# Changes to a minibinder against a ferritin family protein

The target is a ferritin family protein from Candidatus Epulonipiscium sp.

Target sequence: MYTLVDIVDKLIDVERQAREIYEQIAIMEDAIPSVRTIARVLKSEEERHVEYYTKLRKELNQKDLPMLDFIAYDKVSSLFNEFKSRFTLPHPETPQEILRYAYRFEQENKALVIDVQGRLLARESEAGDKIEEVLYQVIKEEERHIQNLKQFLREA

Starting binder sequence: SKERIKMTKEEKIERLEEYKELGNEDLNWLIERVKKNPDDKDLVEALAIAAGIVANGKIDDGEGVEEYSEVYEISKELLKQL

Structure prediction before any mutation:
Amino acid sequence: MYTLVDIVDKLIDVERQAREIYEQIAIMEDAIPSVRTIARVLKSEEERHVEYYTKLRKELNQKDLPMLDFIAYDKVSSLFNEFKSRFTLPHPETPQEILRYAYRFEQENKALVIDVQGRLLARESEAGDKIEEVLYQVIKEEERHIQNLKQFLREA
Amino acid sequence: SKERIKMTKEEKIERLEEYKELGNEDLNWLIERVKKNPDDKDLVEALAIAAGIVANGKIDDGEGVEEYSEVYEISKELLKQL
Repeated sequence: MYTLVDIVDKLIDVERQAREIYEQIAIMEDAIPSVRTIARVLKSEEERHVEYYTKLRKELNQKDLPMLDFIAYDKVSSLFNEFKSRFTLPHPETPQEILRYAYRFEQENKALVIDVQGRLLARESEAGDKIEEVLYQVIKEEERHIQNLKQFLREA
Repeated sequence: SKERIKMTKEEKIERLEEYKELGNEDLNWLIERVKKNPDDKDLVEALAIAAGIVANGKIDDGEGVEEYSEVYEISKELLKQL
């Protein structure tokens, strides 16, 4: 029995994975100190992302939400798992390398949420307005994350 | 702006040290490392990146945005000199 709360929980879990990756980079003995320090800053930013989505989750009351279409939810769950499997611990050697990793993560996270929204709306009849509203808010927040990092990237 | 462009490298570093009073431990560590290694491009770039990220994170609560943005801008000017 799945609702929009379960989607937000998957988003929170994705942000926690990013936080854990940056924590691991921050303690990586063979990373230069500047890279480790940027990793700590990125970890703090992911903690803020977790807090944002946790607040969003608390504003949702699962008892008031309609159930999601199970076929759509099953596919969405698979997409989240595939995304998480692609984002593993990198070994960045420079400040630009860790920044580019973070930027790619945020871009693909936004793309994932857009795909999830489209799939849920394609099969929804009753919950569609709420799904669209909440996931649009998430997409906008992920766009902010992308823009916050983009301005510090060097041209490739 | 034009004032930062005219500052010497030593003046920029001295000004960055003033911002350690904001109490951000990661930025303070980077400022100290840049002071000790002012020609290290990776350290100066790391300071600029970290300051920019911290400043952007403060936009919604308003505290320290201008100050951390200044750390970012000074660090960018240092980076241009390398």

All structures here are computer models, and the effects on binding are predicted from them, not measured.

Variant 1. What happens when the starting binder, the first incumbent, takes Asp42 to Arg and Glu45 to Asp? Prediction: The calculation is about indifferent, so the incumbent stays. Arg42 still rests against target Pro95. The shorter Asp45 loses some packing but keeps the hydrogen bond to target Gln96 and the salt bridge to target Arg154.

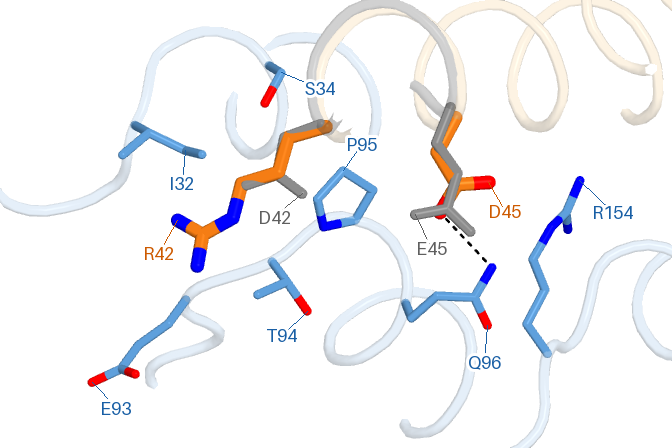
Glu45 to Asp and Asp42 to Arg near target Pro95, Gln96 and Arg154, with old side chains gray, new ones orange and target residues blue. In every panel, a dashed line is a polar contact in that particular model; the discussion ignores those that don't recur across predictions.

Variant 2. How does the binder fare with Leu43 to Gln and Ala46 to Lys? Prediction: This pair is strongly disfavored, and no reliable bound arrangement emerges. Leu43 only grazes target Ser34, whereas Ala46 sits against target Ile38 and Pro95, a nonpolar spot that may not accommodate a long, charged lysine.

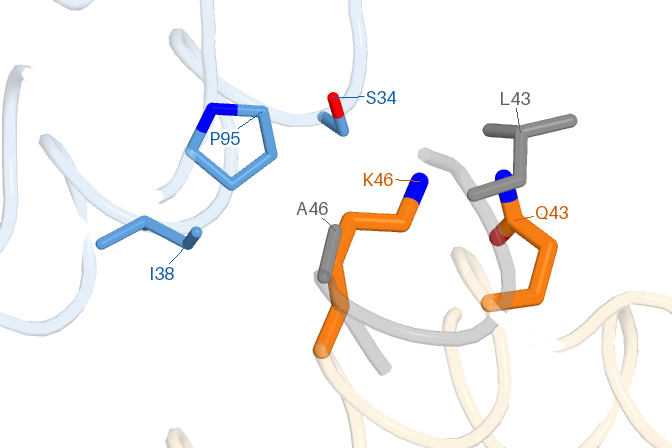
Ala46 to Lys and Leu43 to Gln beside target Ser34, Ile38 and Pro95.

Variant 3. What follows from Asp42 to His and Asp60 to Tyr? Prediction: The result is roughly level, and neither change is kept. His42 maintains contact with target Pro95. Tyr60 trades a salt bridge with target Arg144 for a hydrogen bond and packing, possibly an even exchange.

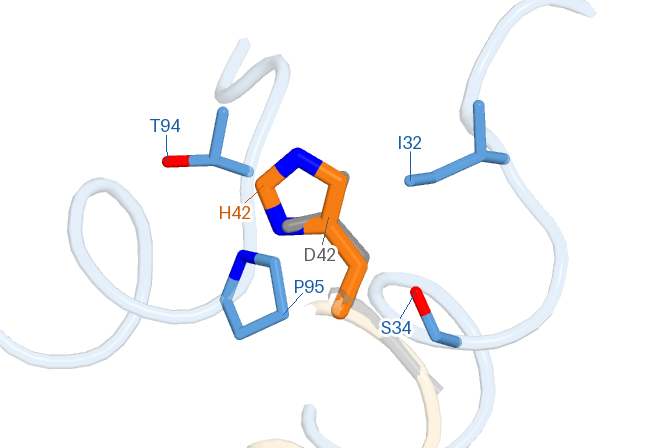
Asp42 to His near target Ile32, Thr94 and Pro95.

Variant 4. What about Ala50 to Val with Asn56 to Lys? Prediction: The calculation has no real preference, leaving the incumbent in place. Val50 gains packing against target Ile38 and Val41. Lys56 gives up the hydrogen bond to the backbone of target Asn148, and binder Ile53 loses target Leu149, so gains and losses may cancel.

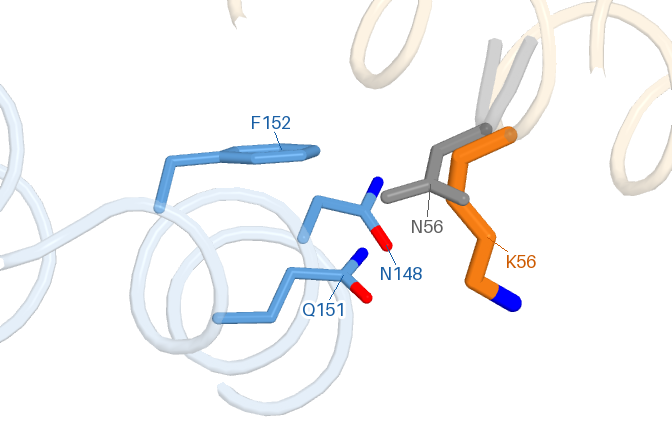
Asn56 to Lys beside target Asn148, Gln151 and Phe152.

Variant 5. How do Glu45 to Leu and Lys58 to Leu compare with the incumbent? Prediction: They are disfavored by the calculation. Leu45 touches target Gln96 but cannot keep the hydrogen bond to it or the salt bridge to target Arg154, a likely cost. Position 58 loses its faint contact with target Arg48, while binder Asn56 gains a backbone hydrogen bond to target Arg144.

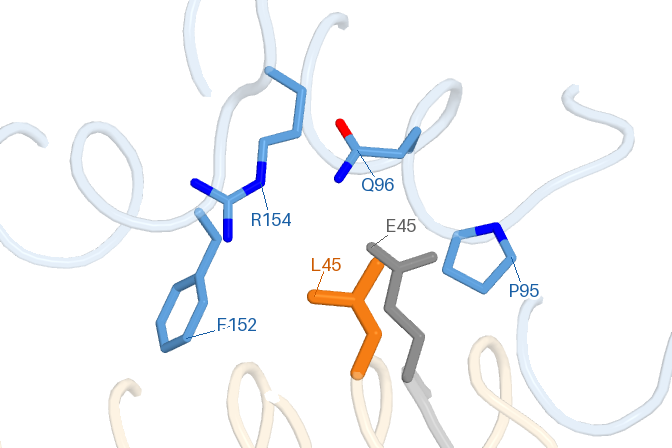
Glu45 to Leu near target Gln96 and Arg154.

Variant 6. What is the effect of Asp42 to Thr and Ile49 to Val? Prediction: The calculation disfavors them. Thr42 stays against target Pro95, but the smaller Val49 leaves that proline, keeping target Leu99 and meeting target Ile38 and Phe152. Binder Glu45 also loses packing with target Gln96. Isoleucine may fill this nonpolar patch better.

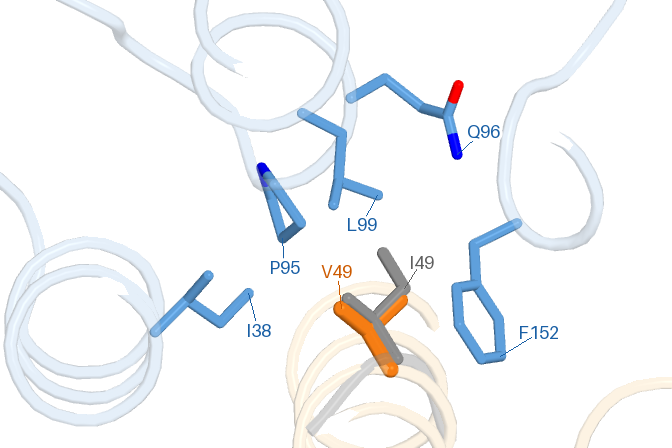
Ile49 to Val among target Ile38, Pro95, Leu99 and Phe152.

Variant 7. Where do Asp42 to Tyr and Ile49 to Glu leave the design? Prediction: It is heavily disfavored, and the binder cannot be placed with confidence. Ile49 lies against target Pro95 and Leu99, where burying a charge is probably costly, although the tyrosine may contribute.

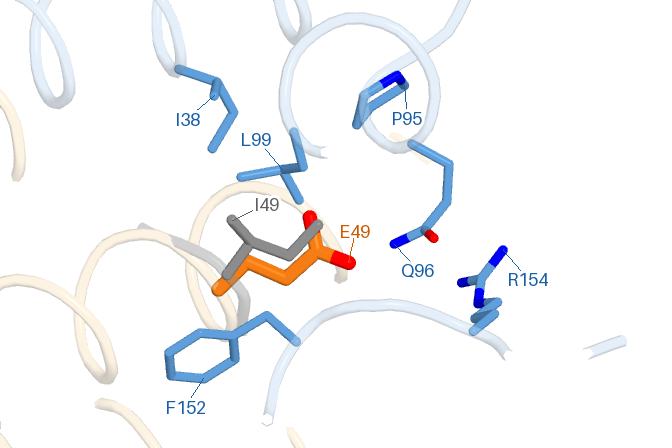
Ile49 to Glu among target Ile38, Pro95 and Leu99.

Variant 8. What if the changes are Asp42 to Gln and Glu45 to Ala? Prediction: The variant is disfavored by a wide margin, with no dependable model of the complex. Alanine cannot make the polar bonds that binder Glu45 forms with target Gln96 and Arg154, which plausibly accounts for part of the loss.

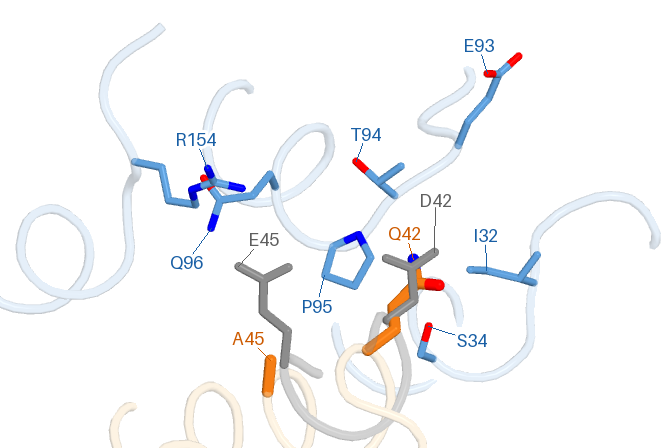
Asp42 to Gln and Glu45 to Ala near target Pro95, Gln96 and Arg154.

Variant 9. How does Ile53 to Arg fare alongside Lys58 to Trp? Prediction: The calculation strongly disfavors the pair and leaves the binding geometry uncertain. Ile53 nestles among target Val41, Glu45, Leu149 and Phe152, a mostly nonpolar site likely to suit arginine poorly. The bulky tryptophan, replacing a lysine that only brushes target Arg48, could also interfere.

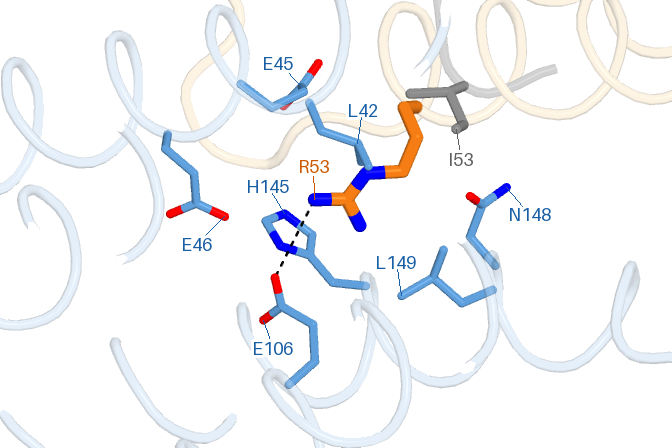
Ile53 to Arg near target Leu42, Glu45 and Leu149.

Variant 10. What comes of Arg15 to Glu and Glu45 to Asp? Prediction: It is about a tie, and the incumbent remains. Position 15 has no lasting target contact either way, and Asp45 keeps the salt bridge to target Arg154. Its contacts with target Gln96 disappear, as does some packing elsewhere, suggesting that the charge pairing matters more.

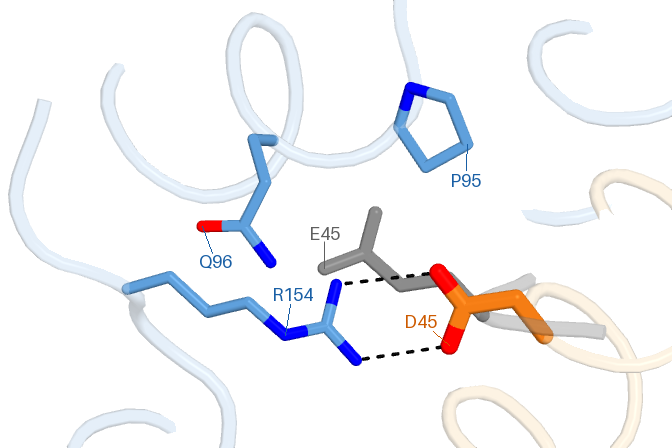
Glu45 to Asp beside target Pro95, Gln96 and Arg154.

Variant 11. What do Asp26 to His and Ile53 to Tyr do together? Prediction: They are sharply disfavored, and no trustworthy complex results. The first change removes the acid that pairs with target Arg40, and the second may crowd the site between target Val41 and Phe152. Either could be responsible.

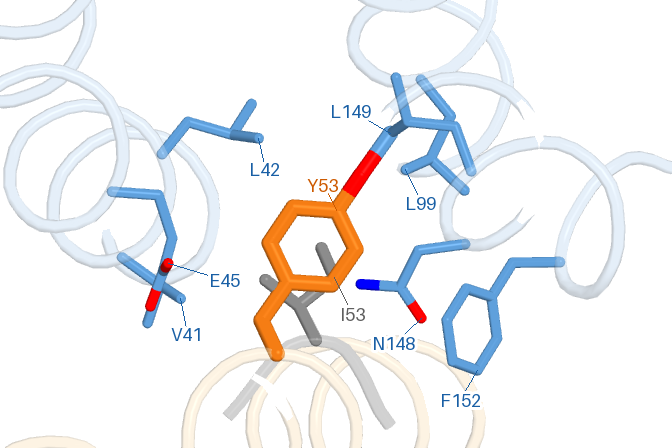
Ile53 to Tyr among target Val41, Glu45, Leu149 and Phe152.

Variant 12. How does the design respond to Asp42 to Arg and Glu45 to Lys? Prediction: It is strongly disfavored, with the binder's placement unresolved. Variant 1 differs only in having aspartate at binder position 45, so the drop traces to the lysine. Repulsion from target Arg154 is a likely reason.

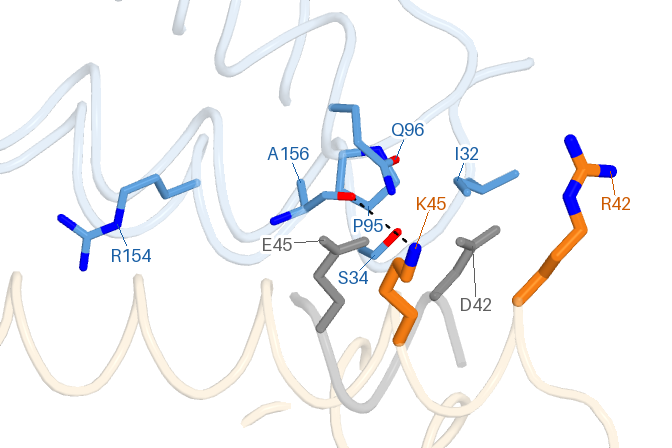
Glu45 to Lys and Asp42 to Arg near target Pro95, Gln96 and Arg154.

Variant 13. What happens with Asp42 to Met and Ala46 to Met? Prediction: The calculation disfavors this pair heavily. Met46 reaches target Ser34, Ile38 and Pro95, but Met42 makes no stable contact. Binder Glu45 loses target Gln96, and binder Asp26 loses target Thr37. Extra bulk at position 46 may wedge the surfaces apart.

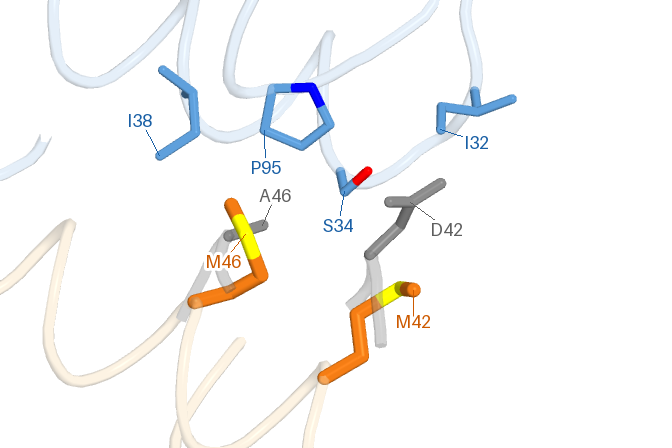
Ala46 to Met and Asp42 to Met beside target Ser34, Ile38 and Pro95.

Variant 14. What about Asp42 to Asn with Gly57 to Asp? Prediction: The pair is strongly favored by the calculation, and this variant becomes the incumbent. Where glycine hardly reaches the target, Asp57 forms a salt bridge with target Arg48, despite the like charge of target Glu45 nearby. Asn42 keeps target Pro95 and adds target Ile32, while binder Asn56 loses packing with target Asn148. The salt bridge is a plausible source of the gain, but neither change is tested alone.

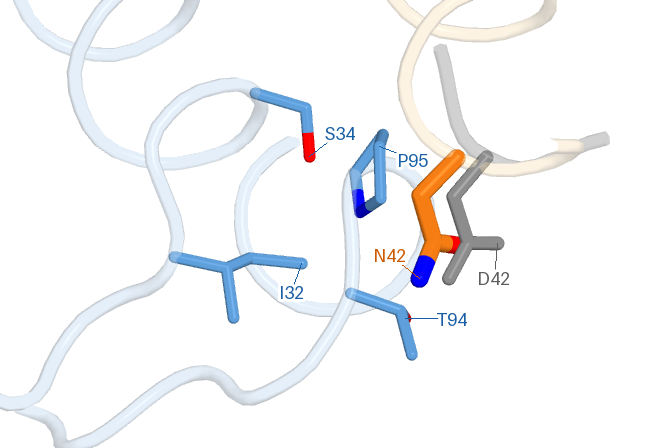
Asp42 to Asn near target Ile32, Thr94 and Pro95.

Variant 15. How do Arg4 to Phe and Glu45 to Asp affect this incumbent? Prediction: The calculation favors them, and both carry forward. Position 4 has no steady contact before or after, and Asp45 preserves the interactions with target Gln96 and Arg154. Binder Leu79 newly meets that arginine. Since Glu45 to Asp also appears in two level results, the contacts do not fully explain the gain.

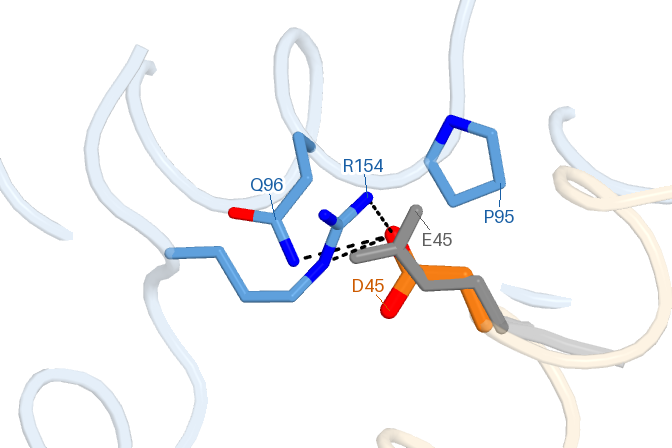
Glu45 to Asp with target Pro95, Gln96 and Arg154.

Variant 16. What follows from Leu43 to Glu and Asp57 to Leu? Prediction: This variant is disfavored, so the incumbent stands. Position 43 still only skims target Ser34. Leu57 lies against target Ser44, Glu45 and Arg48 but forms no salt bridge, and binder Asp45 loses target Gln96. New packing here and elsewhere apparently fails to make up for those polar bonds.

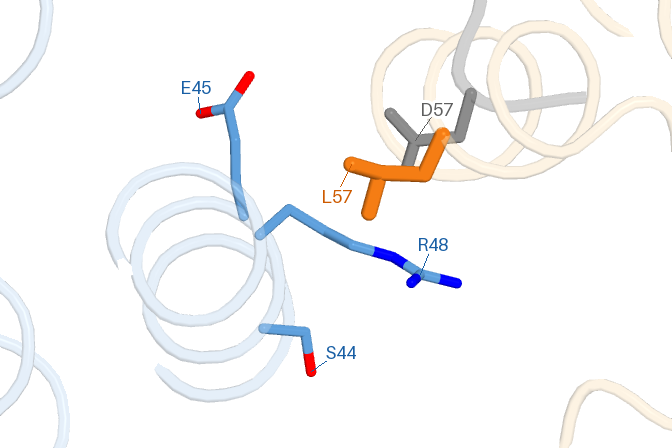
Asp57 to Leu beside target Ser44, Glu45 and Arg48.

The best design overall is variant 15, which carries Arg4 to Phe, Asp42 to Asn, Glu45 to Asp and Gly57 to Asp. The calculation strongly favors it over the start and models its interface with confidence.

Final binder sequence: SKEFIKMTKEEKIERLEEYKELGNEDLNWLIERVKKNPDDKNLVDALAIAAGIVANDKIDDGEGVEEYSEVYEISKELLKQL

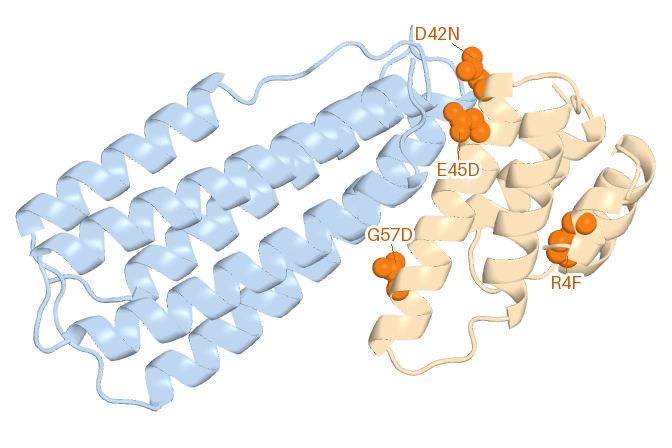
The final complex, with the target pale blue, the binder pale orange and side chains that differ from the start as orange spheres.

Against this target, the predictions favor a closely fitted nonpolar center. Binder Ala46, Ile49 and Ile53 cover a surface that includes target Ile38, Val41, Pro95, Leu99 and Phe152. Position 46 seems to need a small side chain, and isoleucine is preferred at 49 and 53. Variants that put charge or extra bulk at these positions are strongly disfavored, though each includes a second change. Binder Trp29, Leu30, Tyr72 and Leu79 add packing but are never varied.

Around that center, the predictions favor acids facing the target's arginines: binder Asp26 with target Arg40, binder Asp45 with target Arg154, binder Asp57 and Asp61 with target Arg48, and binder Asp60 with target Arg144. On the binder, either acid serves at 45, tyrosine appears tolerated at 60, and 42 accepts several polar side chains, with asparagine in the best design. The results argue against a nonpolar or positive residue at 45, and against trading the salt bridge at 57 for packing alone.